# Editing an antibody against Bll1572

Target, the bacterial protein Bll1572 (possibly a single domain): MITREELYELVWSAPMIKVAEKFDVSGSYLARVCTALRVPRPERGYWAKLAVGKAPKRPALPEPQPGDPIVWSRTDEL

Starting antibody Fv, numbered sequentially along each chain (H: heavy, L: light; target residues have no prefix): VH: QVQLVQSGAEVKKPGASVKVSCKVSGYTSTNYALHWVRQAPGKGLEWMGGFEKSLGLTIYAQKFQGRVTMTEDTSTDTAYMELSSLRSEDTAVYYCATEFYDIEEKTPKEPWGQGTLVTVSS VL: QSVVTQPPSVSAAPGQKVTISCSGSSSLIDDFIVSWYQQLPGTAPKLLIYDDSKRPSGIPDRFSGSKSGTSATLGITGLQTGDEADYYCGTDQDSNGFYVFGGGTKLTVL

Predicted structure:
């Protein structure tokens, strides 16, 4: 189980496909988890800009709205 | 085996609505997404929207916002796509597809339904 | 309004190789996840490639995917007549979860 805050730090520390490998899921699936948890992902070109020290500041993690999911677990499949 | 069985072909007049069903069997997990994709005769695939079941997230493609509603009856494991204000250009085969990651086999699985032809003609 | 563009058709002889491109016109696709689909005549599409370059179980290794800059490429080697199909790339657009297919490429095996 991982929180919104933990997922936010992970997806801003490595490319989506690499983060997804750590959880044994596809990058596409993890991207949808980010959308559902309202966790922003790096925009196009972020990793290239980061490599040369020109990455923009990452957006703040928005406040959850009532009823929003705030945790995710890979082990929820039955 | 996961199987998706869709409702039969429909003929509609312009201005009407259509509701296509997709019965999903063989699933016991809530960790899948269900997508609706259409294909006009001789044309390409067009994503209409999707539902991430385990997260309660529904997203409609911008083009269909306001005309499409995607719902699910969990008691029968049946998904529905309803498209309103039909036009002749909505004539297409409508597919449902599920997407999940099989943790044991470490592979994505993406079964598709057989498709439902909806013909809109006057 | 096209986010991704594919050639409308490609052809090659049995045993040969072919590549199918999926390119963004004014957009880079290097931070978006690309999938590839095969649609045999009269059937529903089937996933061939996910996460830019990975094959699901059951997809032979003569199907390959790669991505760089503004384009992604599906490669097919050892062409067989059974590979004659329409091929689509697909990608998520942004954090909003929207999905987009390319226009499709008809592969003819001559």
């Amino acid at each position: 189980m991982i929180t919104r805050e933990e997922l936010y730090e992970l997806v801003w520390s490595a490319p989506m496909i690499k983060v997804a490998e750590k959880f044994d899921v596809s990058g596409s699936y993890l991207a949808r988890v980010c959308t559902a948890l309202r966790v922003p992902r790096p925009e196009r070109g972020y990793w290239a800009k980061l490599a040369v020290g020109k990455a923009p500041k990452r957006p703040a993690l928005p406040e959850p709205q009532p009823g929003d999911p705030i945790v995710w677990s890979r082990t929820d499949e039955l | 085996q996961v199987q998706l069985v869709q409702s039969g072909a429909e003929v509609k007049k312009p201005g009407a609505s259509v509701k296509v069903s997709c019965k999903v069997s063989g699933y016991t997990s809530t960790n899948y997404a269900l997508h609706w994709v259409r294909q006009a005769p001789g044309k390409g695939l067009e994503w209409m929207g999707g539902f991430e079941k385990s997260l309660g997230l529904t997203i409609y493609a911008q083009k269909f916002q306001g005309r499409v509603t995607m719902t699910e009856d969990t008691s029968t494991d049946t998904a529905y796509m309803e498209l309103s204000s039909l036009r002749s250009e909505d004539t297409a085969v409508y597919y449902c597809a599920t997407e999940f990651y099989d943790i044991e086999e470490k592979t994505p699985k993406e079964p598709w339904g057989q498709g439902t032809l909806v013909t809109v003609s006057s | 309004q096209s986010v991704v563009t594919q050639p409308p058709s490609v052809s090659a002889a049995p045993g040969q190789k072919v590549t199918i491109s999926c390119s963004g016109s004014s957009s880079l696709i290097d931070d978006f996840i690309v999938s590839w689909y095969q649609q045999l005549p009269g059937t529903a599409p089937k996933l061939l490639i996910y996460d830019d370059s990975k094959r699901p179980s059951g997809i032979p290794d003569r199907f390959s995917g790669s991505k760089s800059g503004t384009s992604a490429t599906l490669g097919i080697t050892g062409l067989q007549t059974g590979d004659e199909a329409d091929y689509y790339c697909g990608t998520d657009q942004d954090s909003n979860g929207f999905y987009v297919f390319g226009g499709g490429t008809k592969l003819t095996v001559l």

All structures and changes in binding described here are computational predictions, and none has been confirmed by measurement.

## Round 1. How do H:P108I and L:D92I fare together?

Prediction: The pair scores far above the starting design and becomes the running best. In CDR-H3, H:I108 packs against V25, where proline made no steady contact. In CDR-L3, L:I92 trades a salt bridge with R41 for packing on S28 and A31. Added nonpolar contact may outweigh the lost charge pairing, but neither edit can be credited alone.

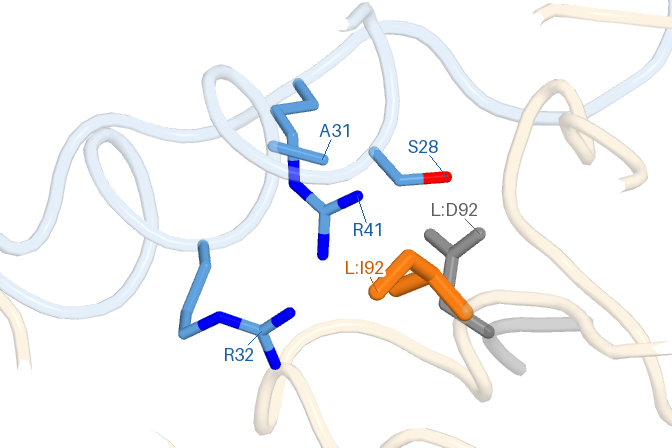
L:D92I beside S28, A31, R32 and R41, with the old side chain gray, the new one orange and target residues blue. Here and below, any dashes link polar atoms that lie close in one sampled model; the description keeps to bonds found in a majority of the models.

## Round 2. What does L:I29T do?

Prediction: Binding is predicted to be much stronger, and the edit joins the running best. Both isoleucine and threonine at this CDR-L1 position make a backbone-to-backbone hydrogen bond with R44. Elsewhere, H:L57 regains packing on A36 while H:Y32 loses contacts. These shifts do not readily explain the gain.

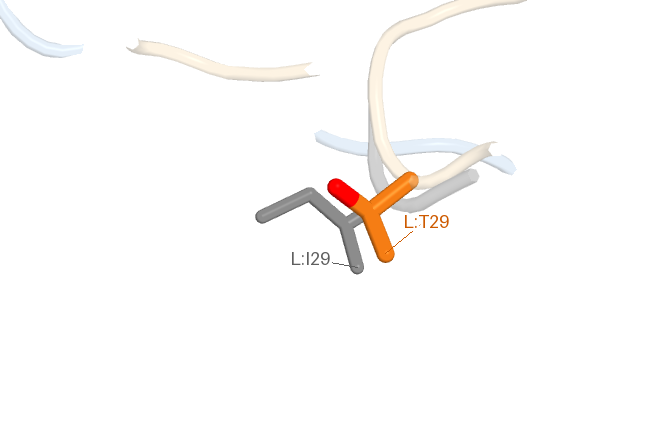
L:I29T, with no target residue near enough to draw.

## Round 3. How does L:L28E compare?

Prediction: The modelled interaction gets much weaker, so leucine stays. This CDR-L1 residue loses its backbone hydrogen bond to R44, as do L:S25 and L:T29, and the L:D30 salt bridge with R41 disappears. Glutamate might seem suited to nearby arginines, but it finds no steady partner and probably unsettles the loop.

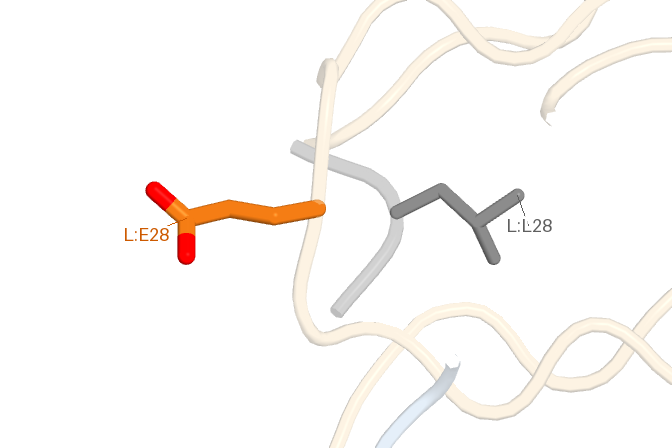
L:L28E, with the old binder overlaid on the new pose and no target residue within drawing range.

## Round 4. What happens with H:Y101H and L:I92S?

Prediction: The pair comes out far behind the running best and is dropped. Histidine in CDR-H3 packs on D24 as tyrosine did, while L:S92 replaces packing on S28 with a hydrogen bond. H:E52 and H:E99 gain salt bridges to R32 but lose hydrogen bonds to Y29 and S26, respectively. Reduced nonpolar surface may be the cost, though the edits' effects cannot be separated.

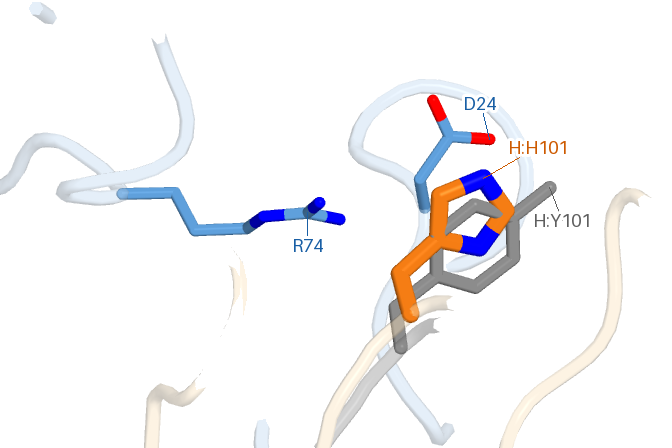
H:Y101H with D24 and R74.

## Round 5. Does L:L28I make a difference?

Prediction: It scores about level with the running best and is not adopted. Isoleucine preserves the backbone hydrogen bond to R44. Taken with round 3, this suggests that an aliphatic side chain here helps hold the loop in shape.

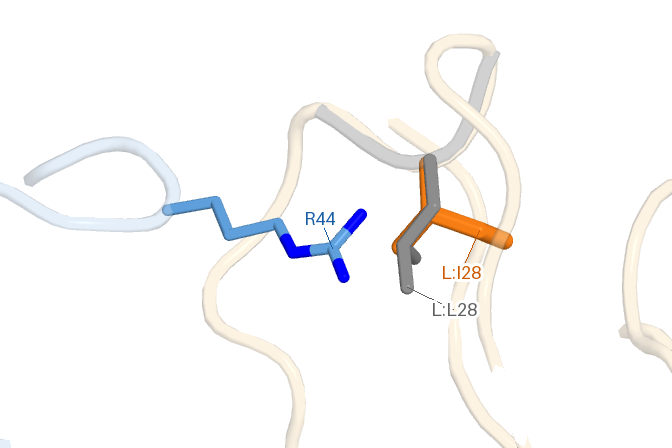
L:L28I next to R44.

## Round 6. What is the effect of L:G97D?

Prediction: The edit is predicted to impair binding greatly, and glycine stays. In CDR-L3, glycine only grazes R32, T35 and R41. Aspartate adds a hydrogen bond to T35 and a salt bridge with R41, but the backbone hydrogen bonds from L:D94 to R41 and L:S95 to T35 vanish. The loop may need glycine's small size or flexibility.

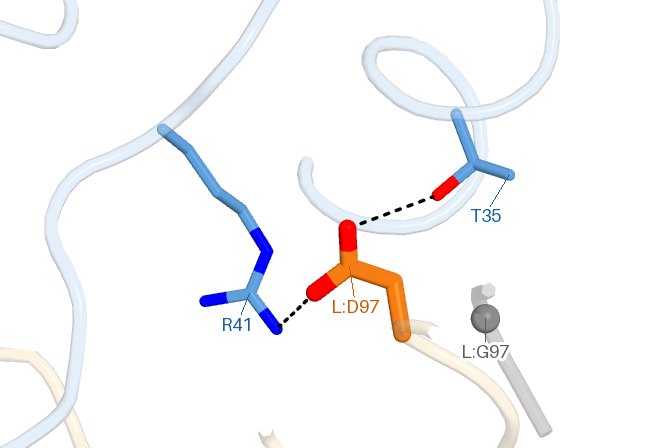
L:G97D with T35 and R41.

## Round 7. Where does H:Y101W land?

Prediction: Predicted binding is essentially unchanged, so tyrosine remains. Tryptophan packs on D24 too, and H:L55 picks up contact with P69. The site seems to accommodate a larger aromatic ring without rewarding it.

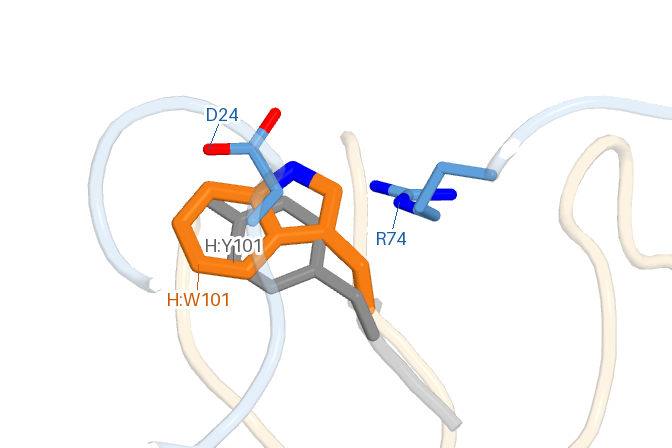
H:Y101W beside D24 and R74.

## Round 8. How do L:G97L and L:Y99F perform?

Prediction: Together they score far below the running best, and neither is kept. L:L97 makes no steady target contact, and its CDR-L3 neighbor L:F99 brushes S28 but no longer R32. The L:D94 backbone bond to R41 is lost again. That fits a need for glycine at L:97, although removing the tyrosine hydroxyl could also contribute.

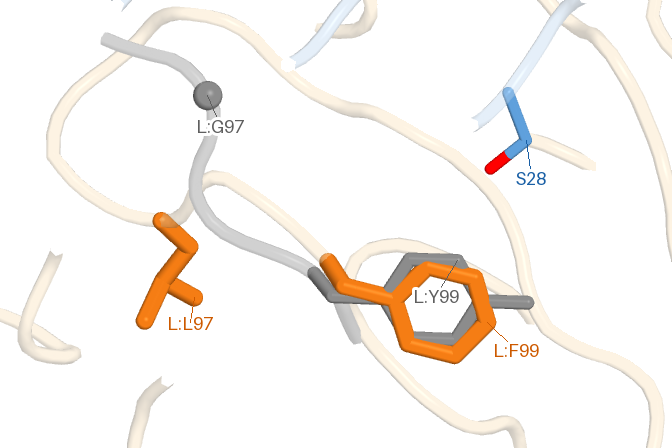
L:G97L and L:Y99F near S28, with the old binder overlaid on the new pose.

## Round 9. What does H:Y101R bring?

Prediction: Predicted binding is weaker, and the edit is set aside. Arginine keeps the packing on D24 and adds a salt bridge with D76, but it also lies against the positively charged R74. That repulsion, perhaps with the loss of H:L57 packing on A36, may outweigh the new bridge.

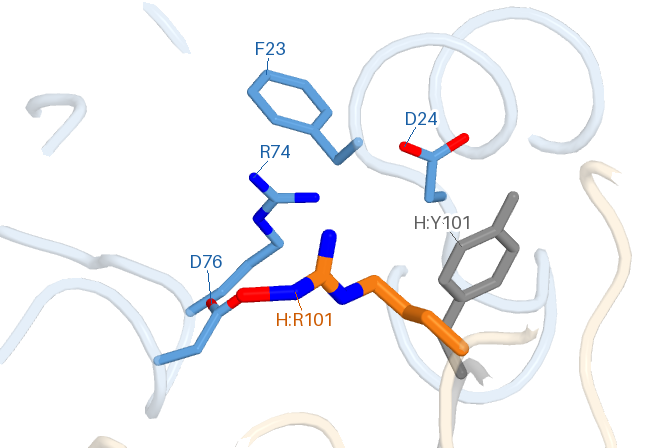
H:Y101R among F23, D24, R74 and D76.

## Round 10. How does pairing H:I103Y with L:D51I turn out?

Prediction: The pair comes out behind and is not carried forward. In CDR-H3, H:Y103 hydrogen-bonds to D76, where isoleucine had no steady contact. In CDR-L2, L:I51 packs on E21 and S26, giving up aspartate's contact with I17 and its hydrogen bond to the G27 backbone. The L:K54 salt bridge with E21 also goes. These polar losses are plausible causes, but neither edit is tested alone.

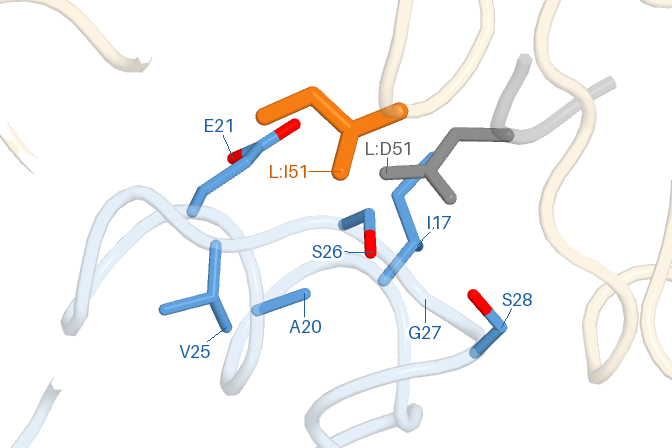
L:D51I with I17, A20, E21, V25, S26, G27 and S28.

## Round 11. What follows from H:E99G?

Prediction: The variant scores far below the running best, so glutamate stays. This CDR-H3 glutamate hydrogen-bonds to both the side chain and backbone of S26 and packs on Y29. Glycine lacks the side chain for this, suggesting that an anchor is removed. The variant's pose is too uncertain for its contacts to be described.

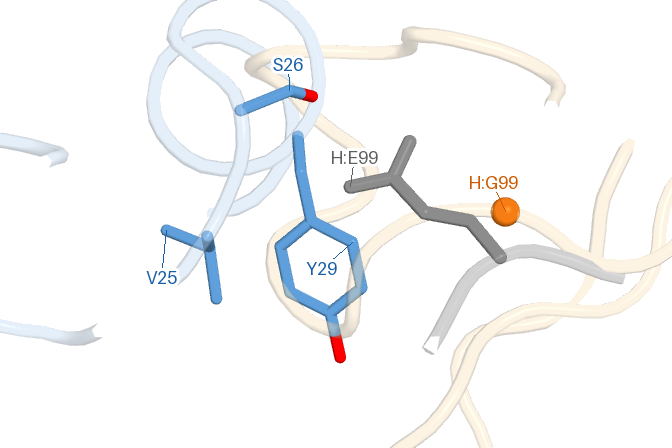
H:E99G overlaid on the earlier design's pose, with V25, S26 and Y29.

## Round 12. How does L:D52L fare?

Prediction: Modelled binding is much weaker, and aspartate is retained. It sits in CDR-L2, just brushing I17. Leucine might be expected to suit that nonpolar neighbor, yet it makes no steady contact. L:I33 loses its packing on I17, and L:S25 and L:T70 lose hold of R44, so the effect is probably indirect.

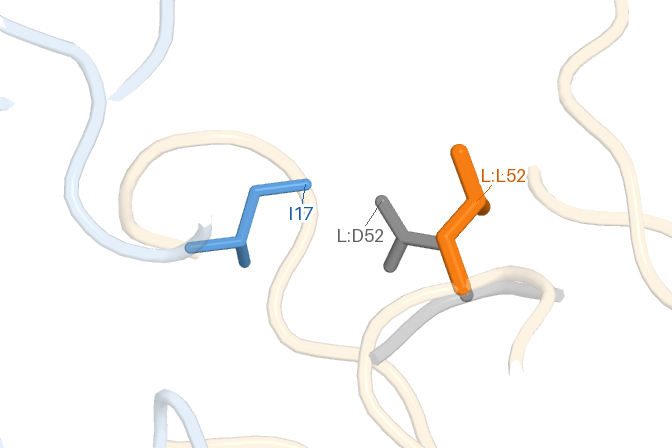
L:D52L near I17.

## Round 13. What do L:D52P and L:K54R do together?

Prediction: They are predicted to impair binding, and both are dropped. Proline, like aspartate, only skims I17. Also in CDR-L2, L:R54 packs on E21 without lysine's salt bridge, so conserving the charge does not conserve the interaction. Several CDR-L1 bonds to R41 and R44 disappear too. Either edit could be responsible.

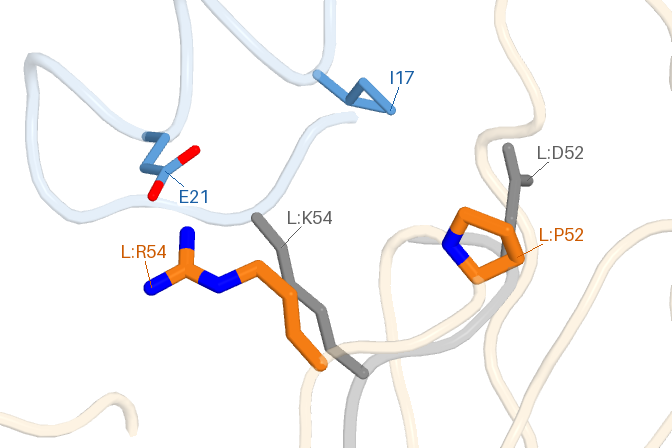
L:K54R and L:D52P with I17 and E21.

## Round 14. Does H:Y101F change anything?

Prediction: It comes out roughly even, leaving the running best as it is. Phenylalanine still packs on D24, so the tyrosine hydroxyl appears dispensable. A large, uncharged aromatic ring is the feature shared by tyrosine and its tolerated replacements.

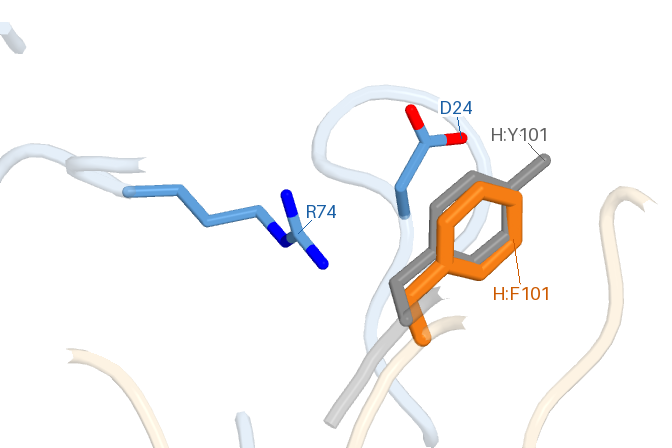
H:Y101F with D24 and R74.

## Round 15. What is the result of L:D30Q?

Prediction: The modelled interaction gets weaker, so aspartate stays. In CDR-L1, glutamine hydrogen-bonds to R41 and packs against it, but cannot form aspartate's salt bridge. With no other contact changes, the negative charge is the likely difference.

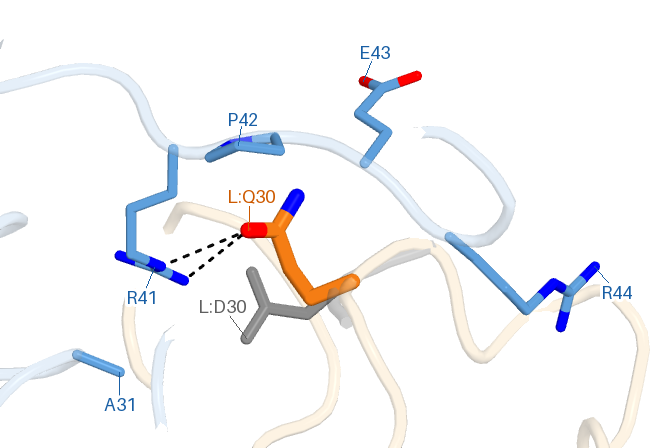
L:D30Q with A31, R41, P42, E43 and R44.

## Round 16. How does H:S54V compare?

Prediction: It scores above the running best and is carried forward. In CDR-H2, valine replaces serine's hydrogen bond to W72 with packing against that residue, and H:Y32 gains packing on V25, Y29 and R74. Tryptophan's broad ring probably suits a small nonpolar partner.

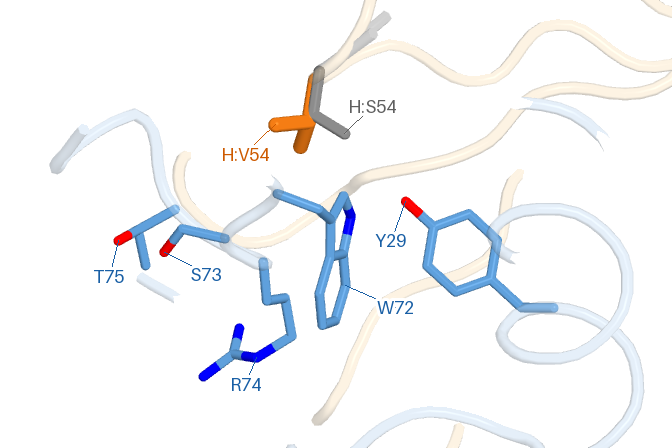
H:S54V with Y29, W72, S73, R74 and T75.

## What does this target want from a binder?

The best design combines H:S54V, H:P108I, L:I29T and L:D92I. Its predicted binding is far stronger than the starting design's, and its interface is modelled with confidence.

Final sequence: VH: QVQLVQSGAEVKKPGASVKVSCKVSGYTSTNYALHWVRQAPGKGLEWMGGFEKVLGLTIYAQKFQGRVTMTEDTSTDTAYMELSSLRSEDTAVYYCATEFYDIEEKTIKEPWGQGTLVTVSS VL: QSVVTQPPSVSAAPGQKVTISCSGSSSLTDDFIVSWYQQLPGTAPKLLIYDDSKRPSGIPDRFSGSKSGTSATLGITGLQTGDEADYYCGTIQDSNGFYVFGGGTKLTVL

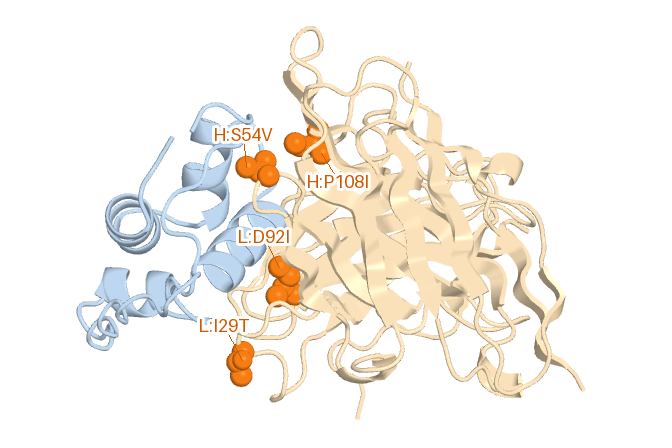
The final complex, with the target pale blue, the binder pale orange and side chains that differ from the start as orange spheres.

The predictions favor nonpolar packing by H:V54 on W72 and, as a pair, H:I108 on V25 and L:I92 on S28. Opposite D24, they favor a large aromatic at H:101.

Among polar contacts, they favor glutamate at H:99 for S26 and aspartate at L:30 for R41. With less direct support, they favor keeping L:D51 for the G27 backbone and L:K54 for E21. The backbone bonds to T35, R41 and R44 appear to depend on loop shape, best served by leucine or isoleucine at L:28, threonine at L:29 and glycine at L:97.

The predictions argue against placing a positive charge beside R74, replacing L:D52 with leucine, or adding a salt bridge at the expense of existing backbone hydrogen bonds.